# Mutating a minibinder against an Alteromonas GIY-YIG protein

The target is a GIY-YIG domain-containing protein from Alteromonas.

Target sequence: MSSNTHKRDNLCEAKAATAWYLYLIENRLGQLYTGITTDPKRRIAQHRGEKVGGAKALKGKSPLTFRAIFQLSNKSEAAVLECKVKKLTRTQKNNIIQSGKLELTNKDGTLTFNCIRAELVDSLPT

Starting binder: QRFPYDVPYYIYKKKNNNVTITLFAYKDGKLYRYSRPFPSKGRPYTEKELEELVEIAYREFKALQ

Computed backbone of the complex, before any changes:
Amino acid sequence: MSSNTHKRDNLCEAKAATAWYLYLIENRLGQLYTGITTDPKRRIAQHRGEKVGGAKALKGKSPLTFRAIFQLSNKSEAAVLECKVKKLTRTQKNNIIQSGKLELTNKDGTLTFNCIRAELVDSLPT
Amino acid sequence: QRFPYDVPYYIYKKKNNNVTITLFAYKDGKLYRYSRPFPSKGRPYTEKELEELVEIAYREFKALQ
Repeated sequence: MSSNTHKRDNLCEAKAATAWYLYLIENRLGQLYTGITTDPKRRIAQHRGEKVGGAKALKGKSPLTFRAIFQLSNKSEAAVLECKVKKLTRTQKNNIIQSGKLELTNKDGTLTFNCIRAELVDSLPT
Repeated sequence: QRFPYDVPYYIYKKKNNNVTITLFAYKDGKLYRYSRPFPSKGRPYTEKELEELVEIAYREFKALQ
């Protein structure tokens, strides 16, 4: 009854859009830094001082390690989530890292974002 | 149980206890949107049941070429 043709009617390639990411970086001191970017590989290189434009809060605190990266659906959601995550306690951020999940509820439903495995950072669409 | 990471995010919407799961998932380096409606069971789906529906939708997506 439910044919592959019916299921393919509910499948389409998503329109091209710049991907946005939210990340948590742990520094040498074990402190977490929250940020958003279109290119996590470039951004952490900036934070490491390998490129211009890194955050002052991370200067001189290498090694820097991604503890979580989430691909978001658009820039507006990235900005909202960045603000919310920055206000969380360390325990709450640890829970995000351990669960590998980040949620945003709005009038259209609940979005659940899955953490990207660290070995795939160099392959992310930018 | 964790959901595979090749689904960066998904949405569920509820309407009169009906639920539609929409996955945004990679296949062959391209991002796809796959929507799967589930009919009402006469009561709200629990959180555990919603996770099961997402898993069903994911398996269906993976079976498509």

Every gain, loss and tie described here, like every structure, is computed rather than measured.

## Round 1: p.Tyr5Glu

Binder Tyr5 lies in a loop, its contacts unknown because the starting design cannot be placed reliably on the target. Is predicted binding better after p.Tyr5Glu, or not?

Better, yes, by a wide margin, and this variant becomes the baseline. Glu5 makes no lasting contact with the target, so contacts do not explain why an acid outdoes the aromatic ring.

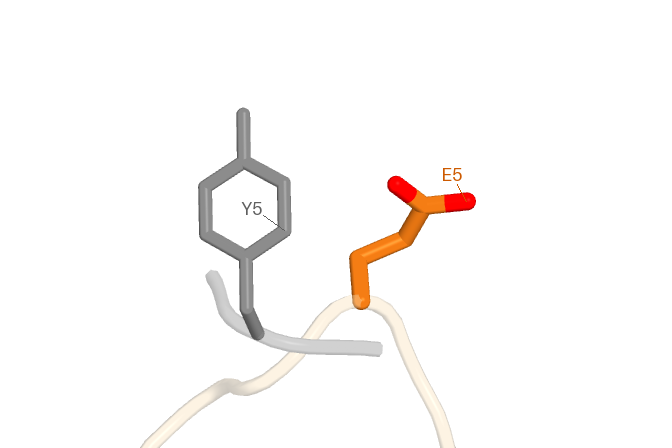
Close-up of p.Tyr5Glu, the old binder overlaid on the new pose, with the old side chain gray, the new one orange and no target residue (otherwise blue) near enough to draw. Each close-up shows one of several predicted models, with close polar atoms joined by dashes; the discussion ignores those that don't recur across predictions.

## Round 2: p.Tyr9Phe

Tyr9, on the binder's first strand, rests against target Asn114 and hydrogen-bonds to it through both backbone and side chain. Would one anticipate weaker predicted binding from p.Tyr9Phe than from the baseline?

Yes, much weaker binding is predicted. Phe9 still lies against Asn114, but the hydrogen bonds are gone, suggesting that the tyrosine hydroxyl helps hold this strand in place.

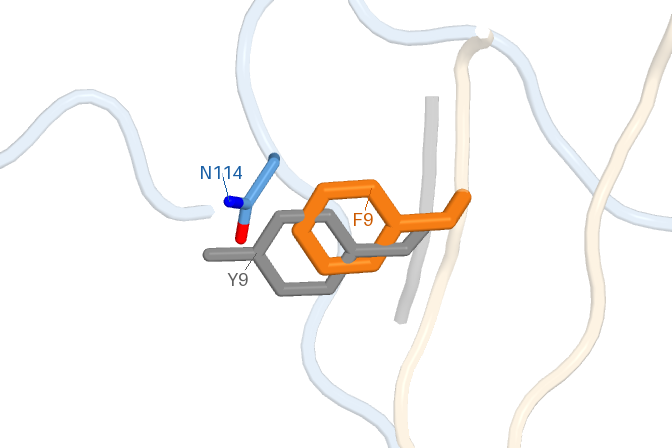
The p.Tyr9Phe mutation beside target Asn114.

## Round 3: p.Tyr32Glu

Tyr32, on the binder's third strand, leans on target Glu13. True or false: p.Tyr32Glu is predicted to bind less tightly than the baseline?

True, far less tightly. Glu32 meets target Cys12 instead, and the binder shifts. Its Val7 and Pro8 take over hydrogen bonding to target Asn114 from Tyr9, Pro8 leaves target Ile116, and Tyr9 reaches target Leu72. The ring may seat this strand in a way that a flexible side chain cannot.

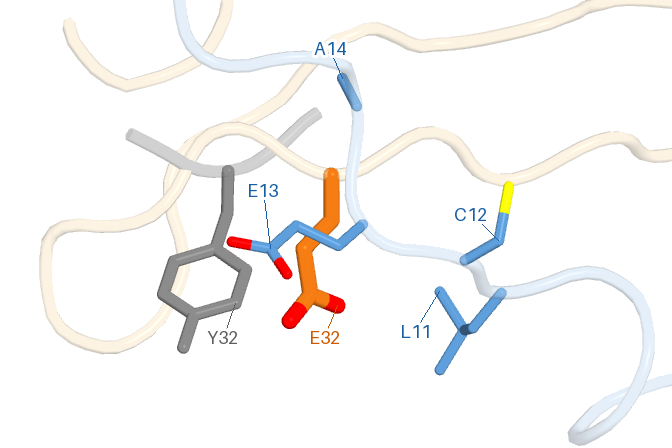
The p.Tyr32Glu mutation with target Leu11, Cys12, Glu13 and Ala14.

## Round 4: p.Glu60Arg

Glu60, in the binder's helix, sits against target Lys7. Does p.Glu60Arg show enhanced predicted affinity over the baseline?

No, it is comparable, and the mutation is not kept. Arg60 only grazes target Asp9. Since reversing the charge matters so little, the original contact probably contributes little.

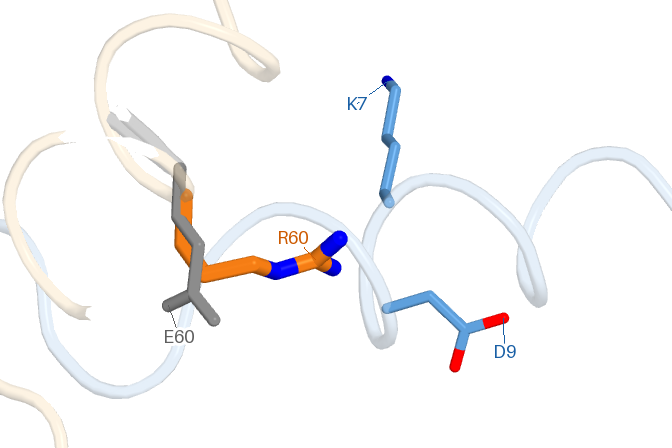
The p.Glu60Arg mutation near target Lys7 and Asp9.

## Round 5: p.Pro37Ile

Pro37, on the binder's third strand, just brushes target Asn10. If you tried p.Pro37Ile, what would you anticipate for binding?

A steep decline is predicted. Ile37 has no persistent target partner. The lost contact seems too light to account for this, so proline's restraint on the backbone may be what counts.

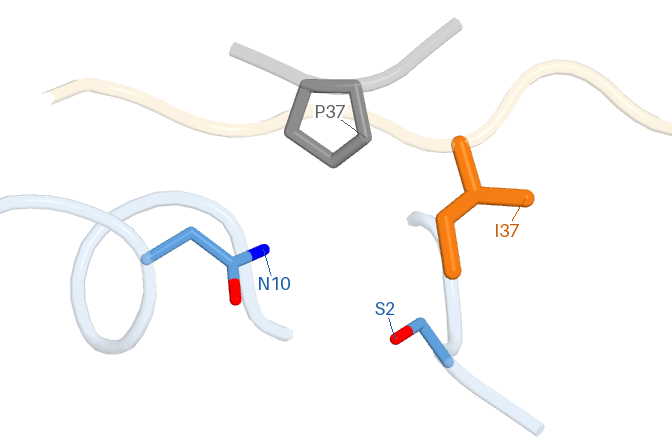
The p.Pro37Ile mutation with target Ser2 and Asn10.

## Round 6: p.Phe61Met

Phe61, in the binder's helix, presses against target Leu11. Is computed binding better after p.Phe61Met, or not?

Not better; it is essentially unchanged, and the baseline stays. Met61 still covers Leu11, so another hydrophobic side chain apparently serves. The pose shifts: binder Val7 and Pro8 replace Tyr9 in hydrogen bonding to target Asn114, Pro8 leaves target Ile116, and Tyr9 meets target Gln71. Much the same rearrangement accompanies p.Tyr32Glu, so it is unlikely to explain that decline alone.

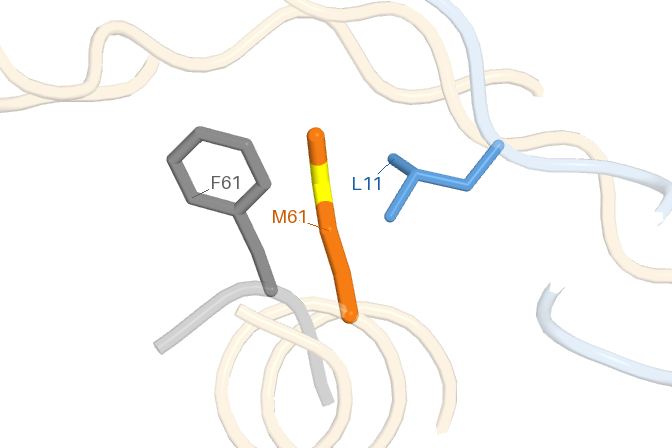
The p.Phe61Met mutation beside target Leu11.

## Round 7: p.Tyr26Glu

Tyr26, on the binder's second strand, lies against target Pro125. Would p.Tyr26Glu be expected to bind less well than the baseline?

No, comparable binding is expected, and the baseline stands. Glu26 skims target Ser123, while binder Tyr9 gains a hydrogen bond to target Lys101 and binder Leu64 meets target Arg8. These additions may offset the lost ring contact.

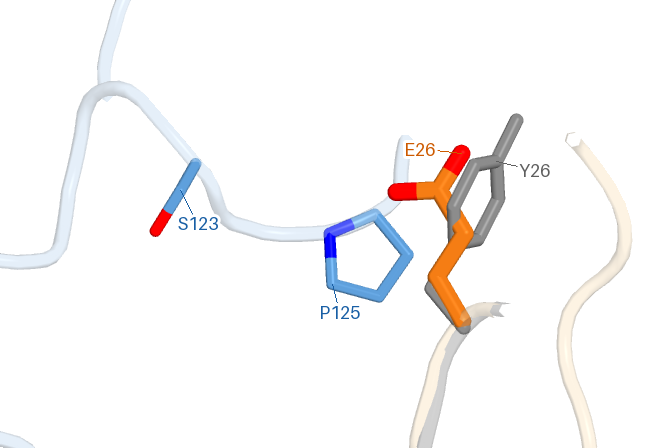
The p.Tyr26Glu mutation with target Ser123 and Pro125.

## Round 8: p.Tyr9Leu

Recall that binder Tyr9 both lies against target Asn114 and hydrogen-bonds to it. True or false: p.Tyr9Leu loosens predicted binding?

True, and severely. The variant has no dependable pose to inspect. Like phenylalanine, leucine lacks a hydroxyl, supporting the idea that hydrophobic bulk is not enough here.

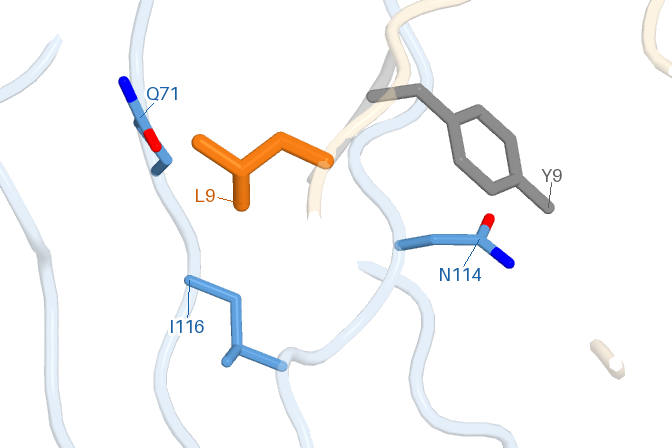
The p.Tyr9Leu variant overlaid on the baseline pose, with target Gln71, Asn114 and Ile116.

## Round 9: p.Lys14Asn

Lys14, on the binder's first strand, lightly contacts target Asp108 and Gly109. Does p.Lys14Asn enhance modelled affinity?

No, it greatly diminishes it. Asn14 keeps both faint contacts, and binder Tyr12 even gains a hydrogen bond to the Asp108 backbone. The contacts leave the drop unexplained, though lysine's positive charge may suit the acidic Asp108.

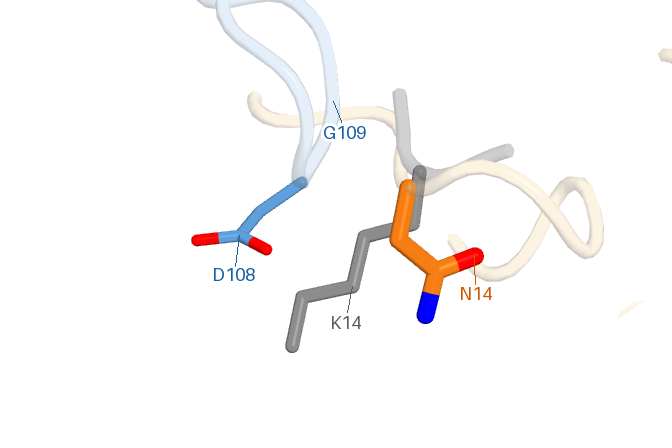
The p.Lys14Asn mutation near target Asp108 and Gly109.

## Round 10: p.Tyr26Arg

Return to binder Tyr26, resting on target Pro125. What would you anticipate from p.Tyr26Arg?

Essentially no change in predicted binding, so tyrosine stays. Arg26 keeps the Pro125 contact and hydrogen-bonds to the backbone of target Ser123. Its long, polar-tipped side chain seems an adequate substitute for the ring.

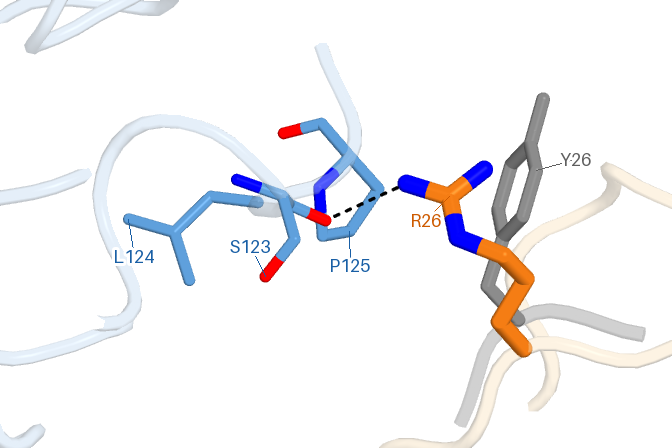
The p.Tyr26Arg mutation with target Ser123, Leu124 and Pro125.

## Round 11: p.Arg33Pro

Arg33, on the binder's third strand, pairs backbone to backbone with target Cys12. Is predicted binding better after p.Arg33Pro, or not?

It is far worse, and the binder can no longer be placed with confidence. Proline has no amide hydrogen to donate and fits poorly within a paired strand, so it probably disrupts the pairing.

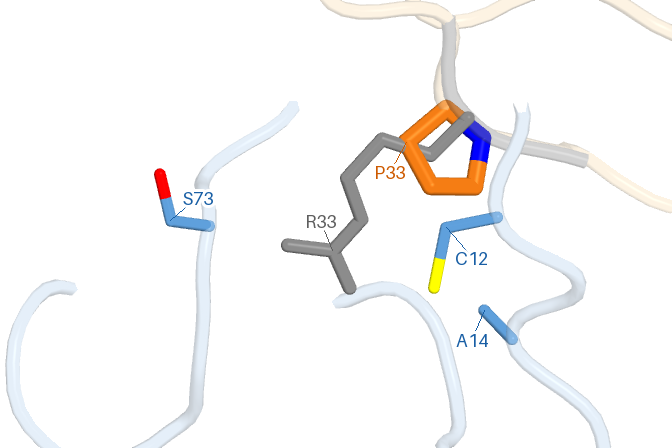
The p.Arg33Pro variant overlaid on the baseline pose, with target Cys12, Ala14 and Ser73.

## Round 12: p.Pro37Glu

Binder Pro37 has only its glancing contact with target Asn10. Would p.Pro37Glu be expected to bind less well than the baseline?

Yes, far weaker binding is expected. Glu37 finds no stable partner on the target. An acid and a hydrophobic residue both fare badly, which again suggests a role for proline's backbone shape.

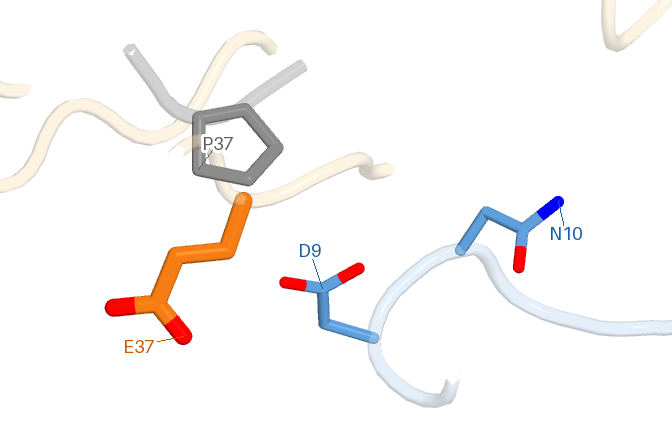
The p.Pro37Glu mutation near target Asp9 and Asn10.

## Round 13: p.Tyr32Met

Consider binder Tyr32 again, set against target Glu13. True or false: p.Tyr32Met is computed to bind less tightly than the baseline?

True, by a large margin, although Met32 touches target Leu11, Cys12 and Glu13. The binder shifts, bringing its Lys13 to target Asp108 and its Phe24 to target Ala14, while its Pro8 leaves target Ile116 and its Tyr9 loses the hydrogen bonds to target Asn114. Neutral methionine suffers as glutamate does, so the missing tyrosine is a likelier cause than charge.

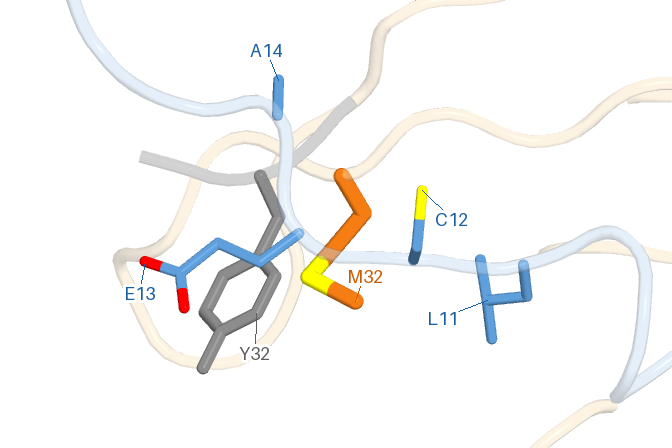
The p.Tyr32Met mutation with target Leu11, Cys12, Glu13 and Ala14.

## Round 14: p.Tyr26Met

The baseline still has Tyr26 against target Pro125. Does p.Tyr26Met show enhanced predicted affinity?

No, it is sharply diminished. Met26 hardly reaches Pro125, and binder Pro8 loses target Gln71. Glutamate and arginine are tolerated, so the ring itself seems dispensable. Perhaps this position needs a polar end, or compensating contacts that methionine does not bring.

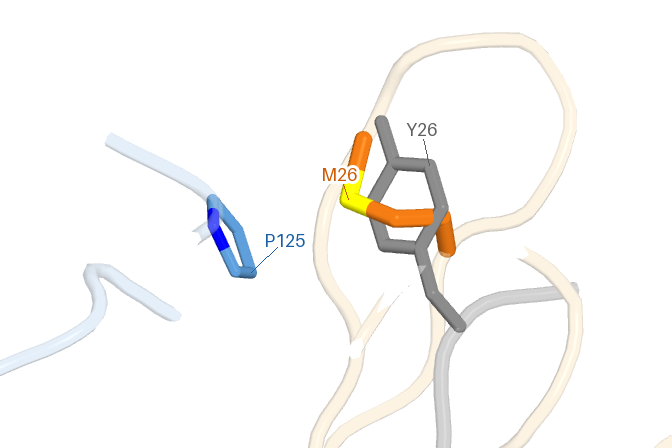
The p.Tyr26Met mutation beside target Pro125.

## Round 15: p.Ala63Gly

Ala63, in the binder's helix, has no regular contact with the target. If you tried p.Ala63Gly, what would you expect?

A large decline in predicted binding, with no trustworthy pose. No direct contact explains it, but glycine's flexibility tends to destabilize helices and may loosen the binder's fold.

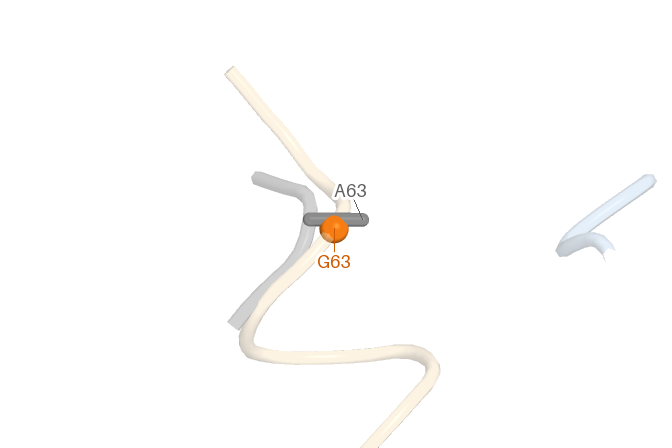
The p.Ala63Gly mutation, with no target residue close enough to show.

## Round 16: p.Tyr12Gln

Tyr12, on the binder's first strand, hydrogen-bonds to target Asn106 and spreads across target Gly109, Thr110 and Leu111. Is modelled binding better after p.Tyr12Gln, or not?

No, it is worse. Gln12 retains only the Leu111 contact. Glutamine can form hydrogen bonds, but probably lacks the reach and flat surface this patch calls for.

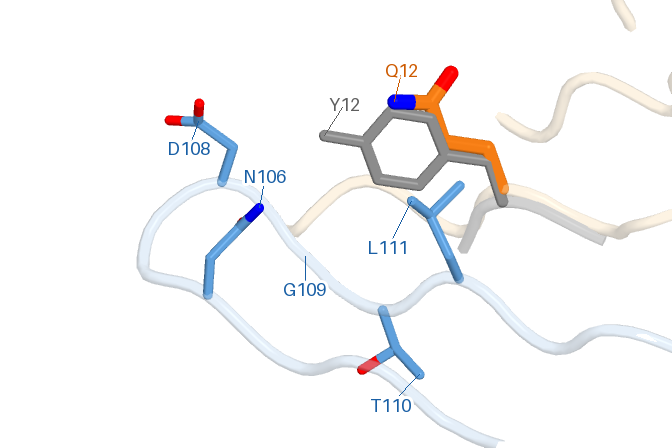
The p.Tyr12Gln mutation with target Asn106 and Asp108 through Leu111.

## Round 17: p.Tyr10Trp

Tyr10, on the binder's first strand, nestles among target Ser73, Leu111 and Phe113, hydrogen-bonding to the serine. Would one anticipate weaker predicted binding from p.Tyr10Trp?

Yes, much weaker binding is predicted, and no reliable pose emerges. Tryptophan's larger ring system may not fit this space, and it offers Ser73 no hydroxyl.

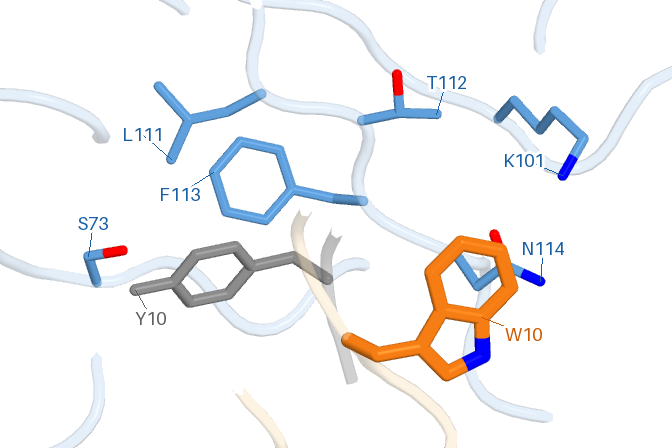
The p.Tyr10Trp variant overlaid on the baseline pose, with target residues including Ser73, Leu111 and Phe113.

## Round 18: p.Leu31Gln

Leu31, on the binder's third strand, pairs its backbone with target Ala14 and touches both that residue and target Pro125. True or false: p.Leu31Gln is predicted to bind less tightly than the baseline?

False; it is predicted to bind far more tightly, and becomes the baseline. Gln31 pairs with target Lys15 instead and hydrogen-bonds to the backbone of target Ser73. Binder Phe24 settles onto target Leu72, Ser73 and Phe113, while binder Pro8 leaves target Ile116 and binder Tyr9 loses its backbone bond to target Asn114. Glutamine's amide, able to bond where leucine's side chain cannot, plausibly favors a strand pairing shifted by one residue.

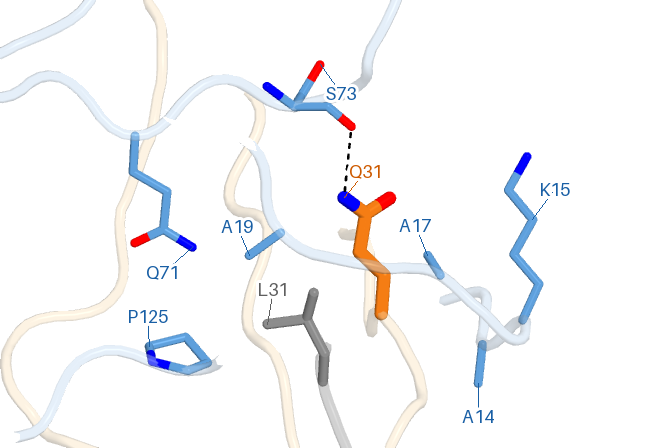
The p.Leu31Gln mutation with target residues including Ala14, Lys15, Ser73 and Pro125.

## The design with p.Tyr5Glu/p.Leu31Gln

The best design overall carries p.Tyr5Glu/p.Leu31Gln. It has a confidently modelled interface and is predicted to bind far better than the start.

Final sequence: QRFPEDVPYYIYKKKNNNVTITLFAYKDGKQYRYSRPFPSKGRPYTEKELEELVEIAYREFKALQ

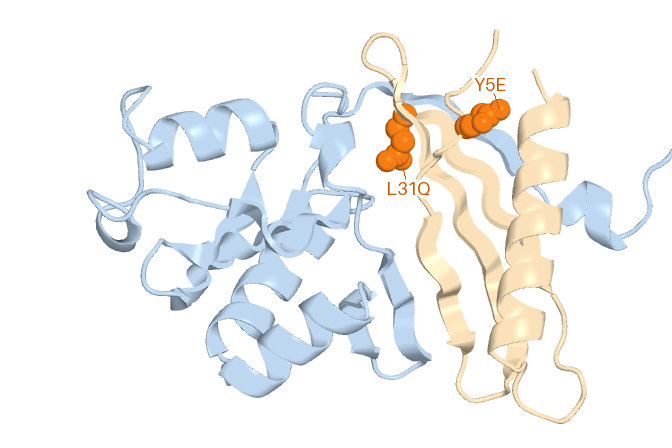
The whole final complex, target pale blue and binder pale orange, with the side chains changed by p.Tyr5Glu/p.Leu31Gln as orange spheres.

So what does this target want from a binder? The predictions favor backbone pairing along two stretches. Binder Ile11, Lys13 and Lys15 pair with target Thr112, Thr110 and Asp108, while binder Gly29, Gln31 and Arg33 pair with target Ala17, Lys15 and Glu13.

Among binder side chains, they favor tyrosine at 9 for target Asn114, at 10 for target Ser73, Leu111 and Phe113, and at 12 for target Asn106 and Gly109 through Leu111. They also prefer lysine at 14 near target Asp108, glutamine at 31 reaching target Ser73, and tyrosine at 32. Binder Phe24 adds aromatic packing around target Leu72 and Phe113, though no mutation tests it. Away from the contacts, glutamate is preferred to tyrosine at 5.

Judged before p.Leu31Gln, the binder tolerates glutamate or arginine at 26, arginine at 60 and methionine at 61. The predictions argue against trimming Tyr9, Tyr12 or Tyr32, enlarging Tyr10, replacing Pro37, or introducing methionine at 26, proline at 33 or glycine at 63.